Client: My target is an ankyrin repeat domain-containing protein from an unclassified Wolbachia, possibly just one domain of it. The site spans several helices and neighboring loops.

Target sequence: MNRFVTPQYFYRLINFRDQSSESTLLHQAVISNNTDAIEALLKYGANPLLKNKEGNIPLDLAQGNAREALIQSMKDQAQSKKKKVLDVIV

Starting binder: SEKALVRVILKQLFSNKKEPLKKLFENGKFKEFLEKLDEEDAKIVEKIFEAFKKNPNGDPDALVDIVEEALKGEDPRHVIRALLILKFEIRAQQ

Computed backbone of the complex, before any changes:
């Protein structure tokens, strides 16, 4: 019945790029300096490497607290991937 | 937090997407759209519709507050999912 809620479809929705600006929700949260939204977006699979119409990723637009939150959340994701690889090898 | 993400999506809808929302809500397409959704998602979309209908030309921040209050008892993850589905549905107006 509802095929919109598969994990793969949710990932497409959270990362959807606006047709006019090609901005994602993560770009918007960064521009708005909304650190709580930035953290939630990355938790739900927002891709921080997608470019908007001007070729900017969210980090390119991030300043102040938004920049710090974005960098920290990206580091947390990278660290989590590292631990999973090490656990498999050992 | 999930609540912060809900507000960001609502703000985008009511600031930038009012006209596509009006078209969806005023056309026979809305009934067809609701029939495609799970009961949980349709319930949330209907609450958004009812709140928007009361003041469709209202201030975006006021509309966000009204809708957020109407959705207060709902699971934020279900709210996010329903909002993203709604946002995707109106993309044809871009």
């Amino acid at each position: 019945m509802n095929r919109f809620v598969t994990p793969q479809y949710f990932y497409r929705l959270i990362n959807f790029r606006d047709q006019s600006s090609e901005s994602t929700l993560l770009h918007q949260a960064v521009i708005s300096n909304n650190t709580d939204a930035i953290e939630a977006l990355l938790k739900y699979g927002a891709n921080p490497l997608l470019k908007n119409k001007e070729g900017n990723i969210p980090l390119d637009l991030a300043q102040g607290n938004a920049r710090e939150a974005l960098i920290q959340s990206m580091k947390d994701q990278a660290q989590s991937k590292k631990k999973k690889v090490l656990d498999v090898i050992v | 937090s999930e609540k912060a993400l809900v507000r960001v999506i609502l703000k985008q809808l009511f600031s930038n997407k009012k006209e596509p929302l009006k078209k969806l809500f005023e056309n026979g397409k809305f009934k067809e759209f609701l029939e495609k959704l799970d009961e949980e998602d349709a319930k949330i979309v209907e609450k958004i519709f009812e709140a928007f209908k009361k003041n469709p030309n209202g201030d975006p921040d006021a509309l966000v507050d009204i809708v957020e209050e109407a959705l207060k008892g709902e699971d934020p993850r279900h709210v996010i999912r329903a909002l993203l589905i709604l946002k995707f549905e109106i993309r044809a107006q871009q």

How do they fit together?

Consultant: All structures and outcomes here are computational predictions, not experimental measurements. On the binder's first helix, Glu2 meets target Lys43 and Tyr44, Leu5 rests against target Ala40 and Leu41, and Ile9 touches target Leu25. On its fifth helix, Leu84 covers target Phe10, Leu13 and Ile14, while Phe88 lies against target Leu13 and Phe16.

Client: The first trial mutates the binder with K87R. What happens?

Consultant: The calculation favors it, and it is kept. Lys87, on the fifth helix, only grazes target Phe16 and Leu25, whereas arginine settles against Leu25, perhaps through its longer reach and flat tip. Nearby, binder Arg91 replaces Lys17 as the salt-bridge partner of target Asp18.

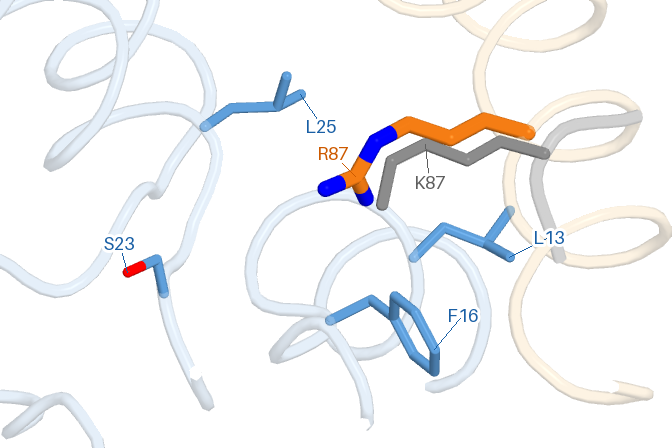
K87R, with the old side chain gray, the new one orange, and target Leu13, Phe16, Ser23 and Leu25 blue. The close-ups each come from a single predicted structure, whose polar contacts are dashed; the discussion ignores those that don't recur across predictions.

Client: What does V8F do on top of that?

Consultant: It is expected to give a stronger binder and is carried forward. Valine on the first helix scarcely reaches target Leu25, Gln28, Asn34 and Ala37. The phenyl ring contacts all of them, plus Ala29. Filling that space apparently outweighs losing hydrogen bonds from binder Ser1 to target Asp36 and from binder Gln12 to target Gln28.

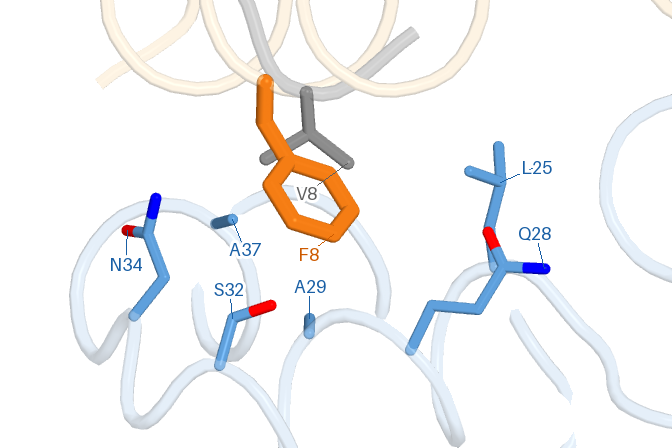
V8F among target Leu25, Gln28, Ala29, Asn34 and Ala37.

Client: And I85L?

Consultant: The prediction is essentially unchanged, so Ile85 stays. This fifth-helix position gives up target Phe4 for Val5 and Leu13, which looks like an even exchange of hydrophobic contacts.

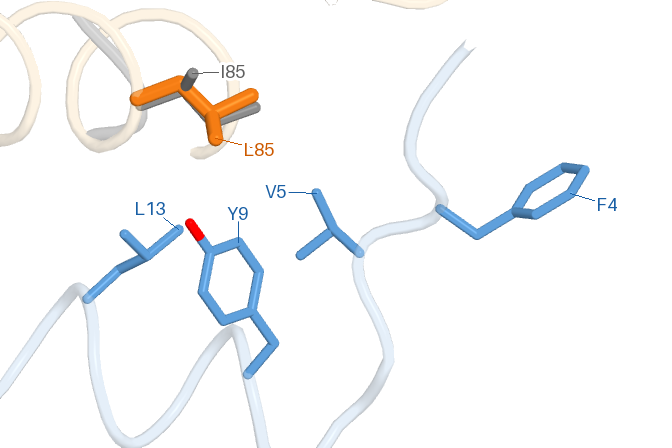
I85L with target Phe4, Val5, Tyr9 and Leu13.

Client: How does E40V/R91D fare?

Consultant: It is favored, and both mutations join the best design so far. Near the end of the fifth helix, Asp91 forfeits arginine's salt bridge to target Asp18 but hydrogen-bonds with target Gln19, including its backbone. Binder Arg87 gains a hydrogen bond to the backbone of target Phe16, while binder Phe8 slips off target Leu25. Position 40, on the third helix, has no steady contact before or after. Asp91 is thus the likelier cause, though it isn't tested alone.

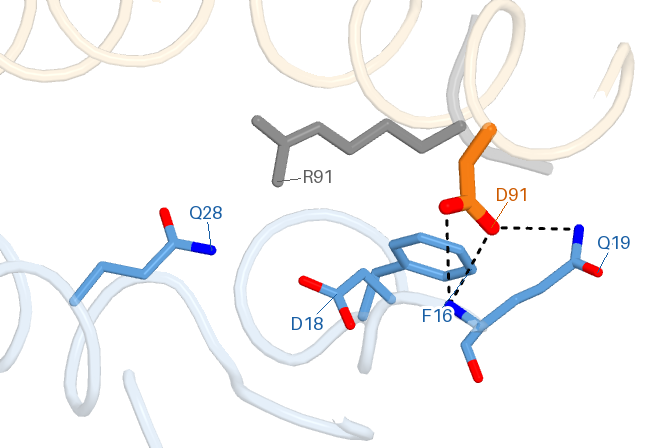
R91D beside target Phe16, Asp18, Gln19 and Gln28.

Client: What about A4Q/I9F, both on the first helix?

Consultant: That pair is strongly disfavored and dropped. The contacts don't explain why: position 4 still touches target Asp36, and position 9 still touches target Leu25. Both side chains grow, so crowding is possible, but neither can be singled out.

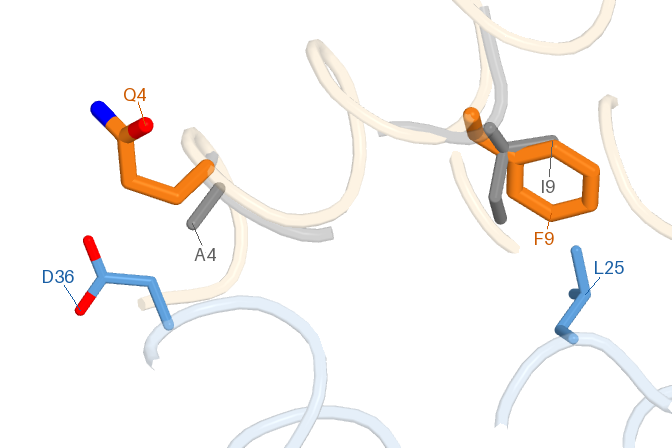
A4Q/I9F with target Leu25 and Asp36.

Client: What comes of E2D/F8M/R77V/L84E?

Consultant: A much weaker binder is expected, so none is kept. Glu84 retains target Leu13 but loses Phe10 and Ile14, and a charge on that greasy patch is probably costly. Met8 touches target Leu25 and Ala29, giving up the ring's contacts with Gln28, Asn34 and Ala37. Asp2 and Val77 remain on target Tyr44, and Asp2 adds a salt bridge to target Lys43. The binder also shifts, losing hydrogen bonds to target Phe16 and Gln19, so the damage may have several sources.

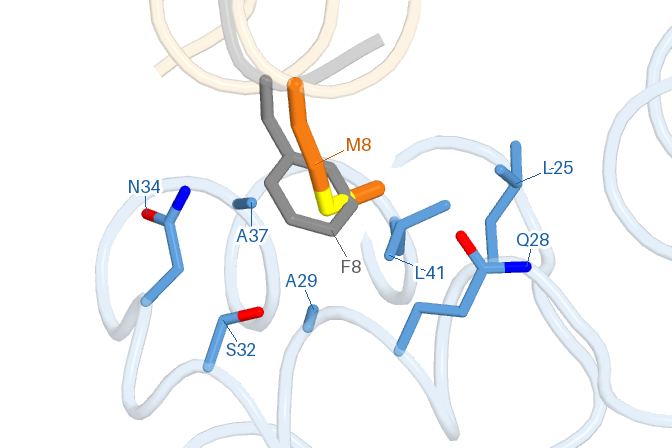
F8M among target Leu25, Gln28, Ala29, Asn34 and Ala37.

Client: How does D91E compare?

Consultant: It comes out about level, and Asp91 remains. The longer acid fits less closely against target Gln19 but preserves the hydrogen bonds involving backbone atoms, which may be the ones that matter.

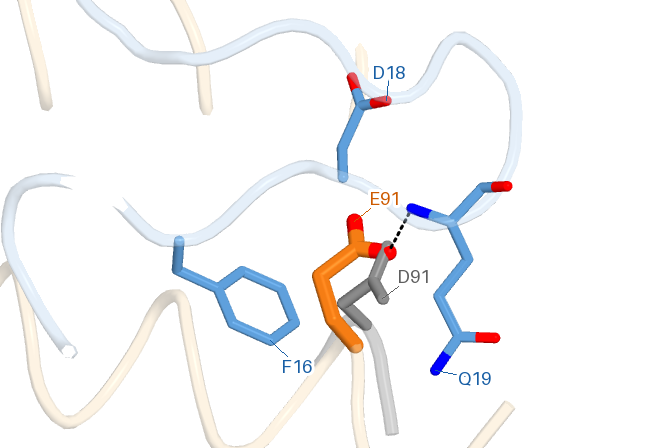
D91E beside target Phe16, Asp18 and Gln19.

Client: And R77K?

Consultant: The calculation has no real preference, leaving Arg77 in place. Either long, positive side chain can lean from the fifth helix onto the ring of target Tyr44.

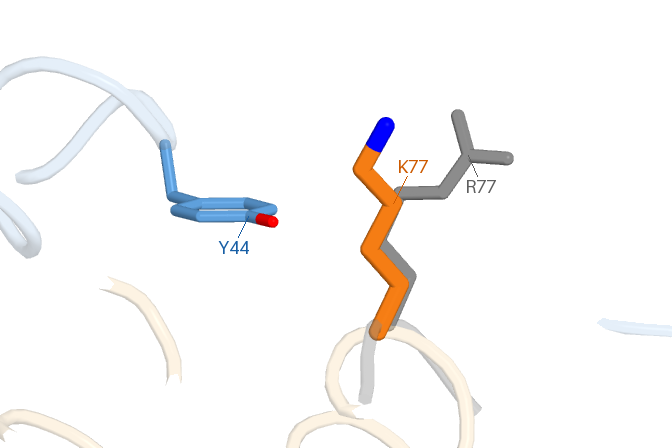
R77K next to target Tyr44.

Client: What is predicted for E2F/L5K/L84Y/I85V?

Consultant: It is heavily disfavored and discarded. No reliable binding arrangement emerges, so I can reason only from the old contacts. Phe2 cannot make glutamate's hydrogen bond to target Tyr44, Lys5 brings charge toward target Ala40 and Leu41, and Tyr84 may be too bulky for leucine's place on target Phe10, Leu13 and Ile14. Val85 shortens a side chain with only marginal contact. Their individual shares are unknown.

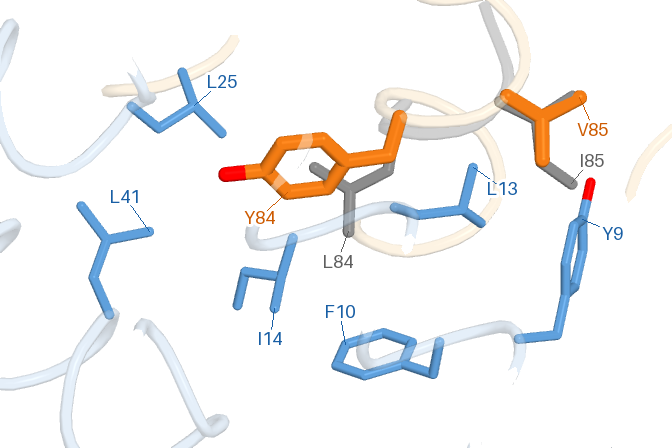
L84Y/I85V, laid onto the earlier design's pose, with target Tyr9, Phe10, Leu13 and Ile14.

Client: What about E2D/R77K?

Consultant: Predicted binding hardly moves, and the pair isn't adopted. Asp2 keeps the hydrogen bond to target Tyr44 and adds a salt bridge to target Lys43. Binder Lys77 draws away from that tyrosine as binder Leu5 gains it, so small changes may cancel.

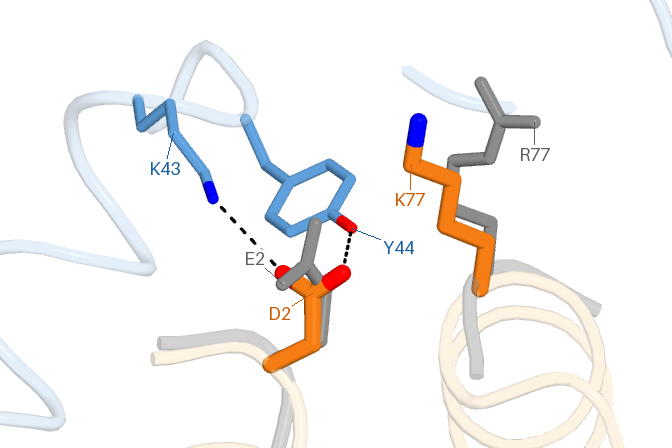
E2D/R77K with target Lys43 and Tyr44.

Client: And L24M/D91N?

Consultant: It ties with the best design so far, which stands. Position 24, on the first helix, makes no lasting target contact either way. Asn91 stays against target Phe16 and Asp18 and keeps a hydrogen bond to the backbone of Gln19, losing its other links there. A charge at 91 may be dispensable, although new contacts, including binder Lys17 pairing with target Asp18, could be compensating.

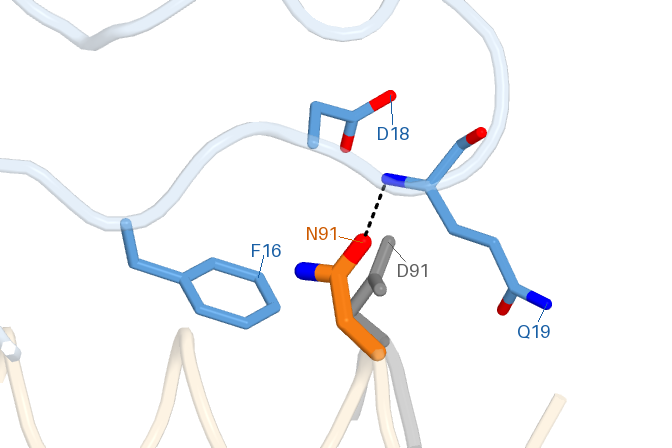
D91N beside target Phe16, Asp18 and Gln19.

Client: How does I80T/L84E turn out?

Consultant: The calculation disfavors it by a wide margin, and it is rejected. On the fifth helix, Thr80 keeps target Phe10 but loses Tyr44, and Glu84 again loses target Phe10 and Ile14. Hydrogen bonds to target Phe16 and Gln19 suffer too. Both mutations put polar groups against hydrophobic surface, probably stripping them of water without offering a partner. L84E recurs in large losses, which is suggestive, but it hasn't appeared alone.

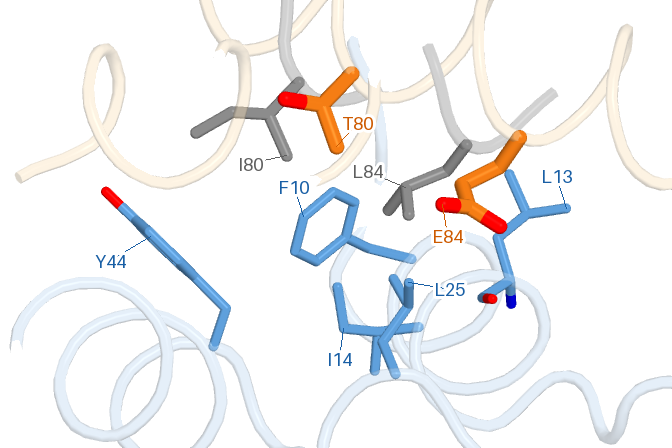
I80T/L84E with target Phe10, Leu13, Ile14 and Tyr44.

Client: What does F8L/F88W give?

Consultant: It is expected to be a weaker binder and is set aside. Leu8 holds only target Ala29, letting go of Gln28, Asn34 and Ala37. Trp88 keeps target Leu13 and Phe16 and adds Arg12. The contacts point toward the smaller side chain at 8, though a cost from tryptophan can't be excluded.

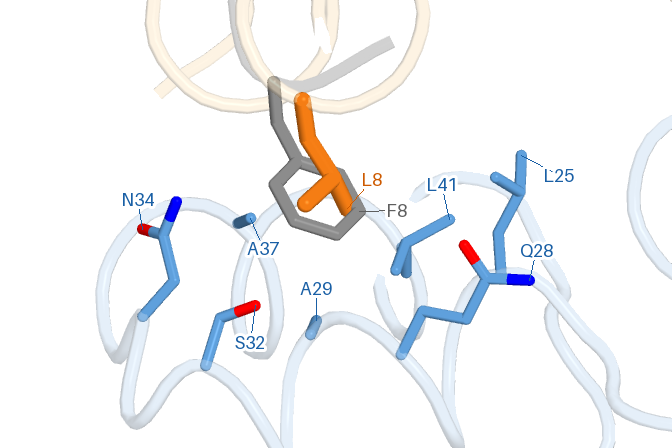
F8L among target Gln28, Ala29, Asn34 and Ala37.

Client: And F88R?

Consultant: It is neutral in the calculation, so it isn't taken up. Arginine lies against target Leu13 and Phe16 as the ring does, and hydrogen-bonds to target Tyr9. Its hydrocarbon stem presumably stands in for the ring while its charged tip finds a polar partner.

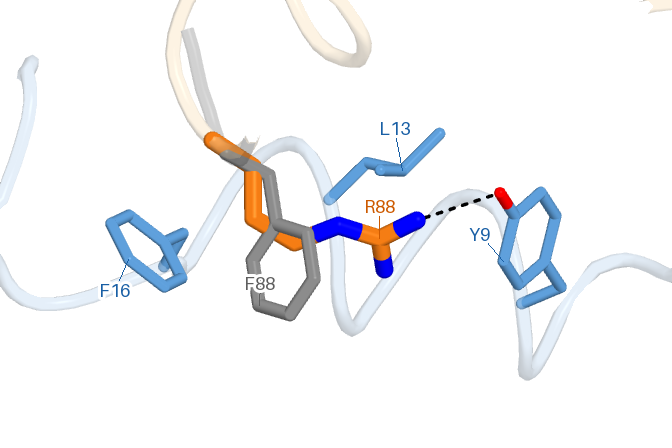
F88R with target Tyr9, Leu13 and Phe16.

Client: What does E2D do by itself?

Consultant: No appreciable change is predicted, and the best design so far is unaltered. Both acids hydrogen-bond to target Tyr44. Aspartate adds the salt bridge to target Lys43, but such pairs often contribute little where water competes for the charges.

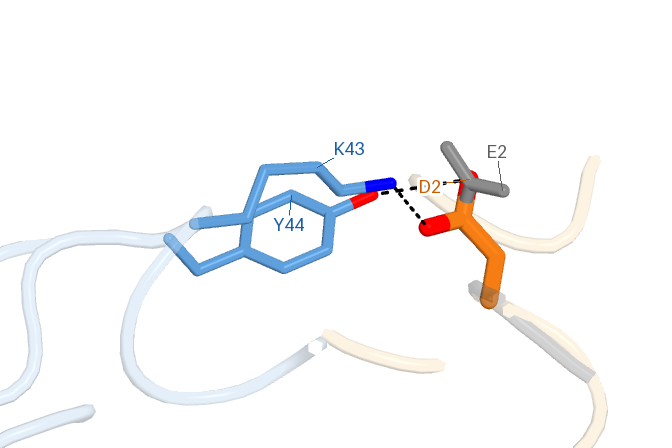
E2D next to target Lys43 and Tyr44.

Client: How about E2D/E39P/R81L/F88R?

Consultant: This set is favored, and all four mutations are carried forward. On the fifth helix, Arg81 merely brushes target Phe10 and Leu13, whereas Leu81 nestles against target Arg3, Val5 and Phe10. Binder Asp38 also gains a salt bridge to target Arg3. Asp2 holds target Tyr44, Arg88 again reaches target Tyr9, and position 39 on the third helix has no steady contact. Since E2D and F88R are each neutral alone, R81L is a plausible source, placing a nonpolar group on a largely nonpolar patch. The proline or a combined effect could also contribute.

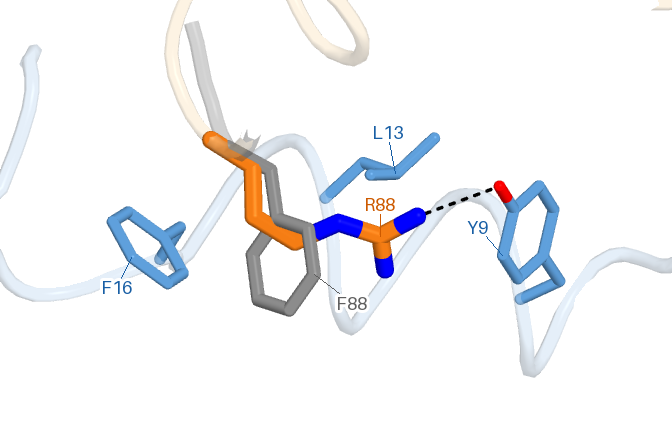
F88R beside target Tyr9, Leu13 and Phe16.

Client: What happens with L5W/H78L?

Consultant: A far weaker binder is predicted, so neither is retained. Trp5 loses target Leu41 and spreads onto Asp36 and Ala37. The binder shifts, and its Asp2 leaves target Tyr44, suggesting that the ring is too large for leucine's spot. On the fifth helix, Leu78 loses histidine's contacts with target Asn2 and Arg3, so either mutation could be responsible.

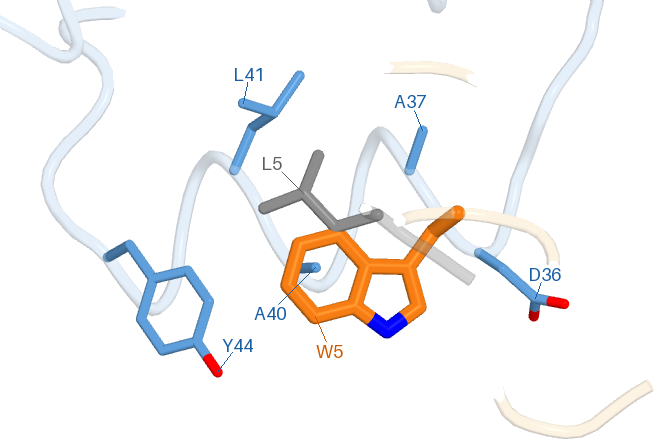
L5W among target Asp36, Ala37, Ala40, Leu41 and Tyr44.

Client: And R87Y?

Consultant: The two come out roughly equal, and Arg87 stays. Tyrosine keeps contact with target Leu25 but lacks the hydrogen bond to the backbone of target Phe16, while binder Phe8 regains Leu25. Covering that leucine may matter more than charge, which would also fit lysine's poorer showing.

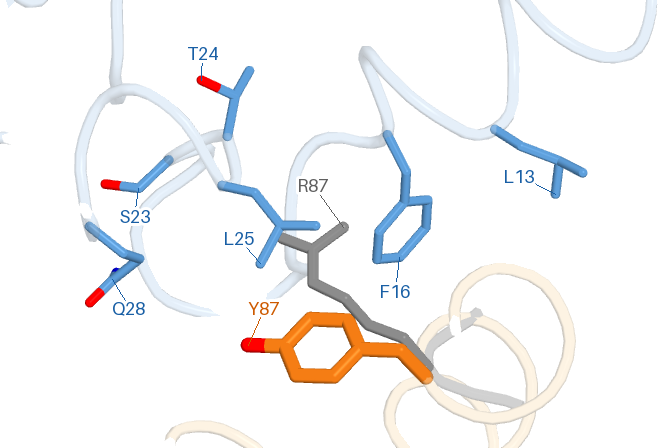
R87Y with target Leu13, Phe16, Leu25 and Gln28.

Client: What about D38E?

Consultant: It makes little computed difference, so Asp38 is retained. From its binder loop, glutamate still touches target Arg3 but loses the salt bridge, suggesting that this bridge contributes little.

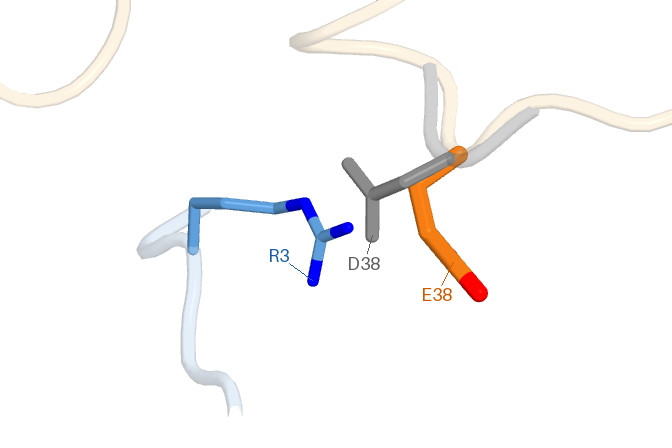
D38E next to target Arg3.

Client: Which design is best overall?

Consultant: The one carrying E2D/V8F/E39P/E40V/R81L/K87R/F88R/R91D. It is expected to be a much stronger binder than the starting design, and its interface is modelled with confidence.

Final sequence: SDKALVRFILKQLFSNKKEPLKKLFENGKFKEFLEKLDPVDAKIVEKIFEAFKKNPNGDPDALVDIVEEALKGEDPRHVILALLILRREIDAQQ

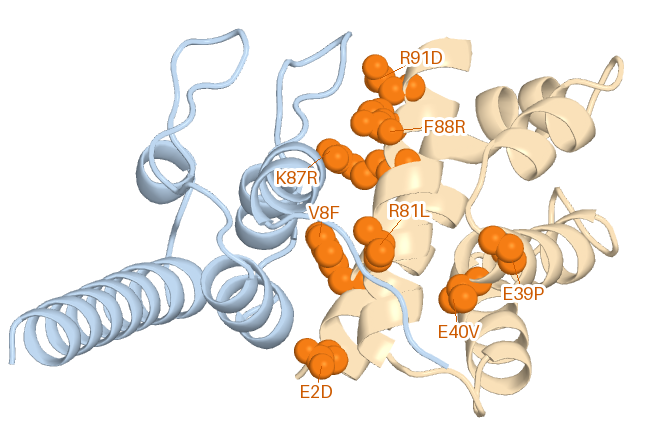
The whole final complex, with the target pale blue, the binder pale orange, and side chains that differ from the start as orange spheres.

Client: So what does this target want from a binder?

Consultant: The predictions favor a hydrophobic center of well-fitted side chains. On the binder's first helix, that means Leu5 against target Ala40 and Leu41, and phenylalanine at 8 reaching target Gln28, Ala29, Asn34 and Ala37. On the fifth, it means aliphatic residues at 80, 81 and 84 over target Tyr44, Val5, Phe10, Leu13 and Ile14.

Around that center, they favor arginine or tyrosine at binder 87 to cover target Leu25, and aspartate, glutamate or asparagine at binder 91 to hydrogen-bond with the backbone of target Gln19. The binder accepts either acid at 2 and phenylalanine or arginine at 88, and individual salt bridges seem to add little.

They argue against charged or polar residues at binder 5, 80 and 84, extra bulk at 4, 5, 9 and 84, and smaller side chains at 8. Most of those warnings come from combined mutations, so they are less certain for any single position.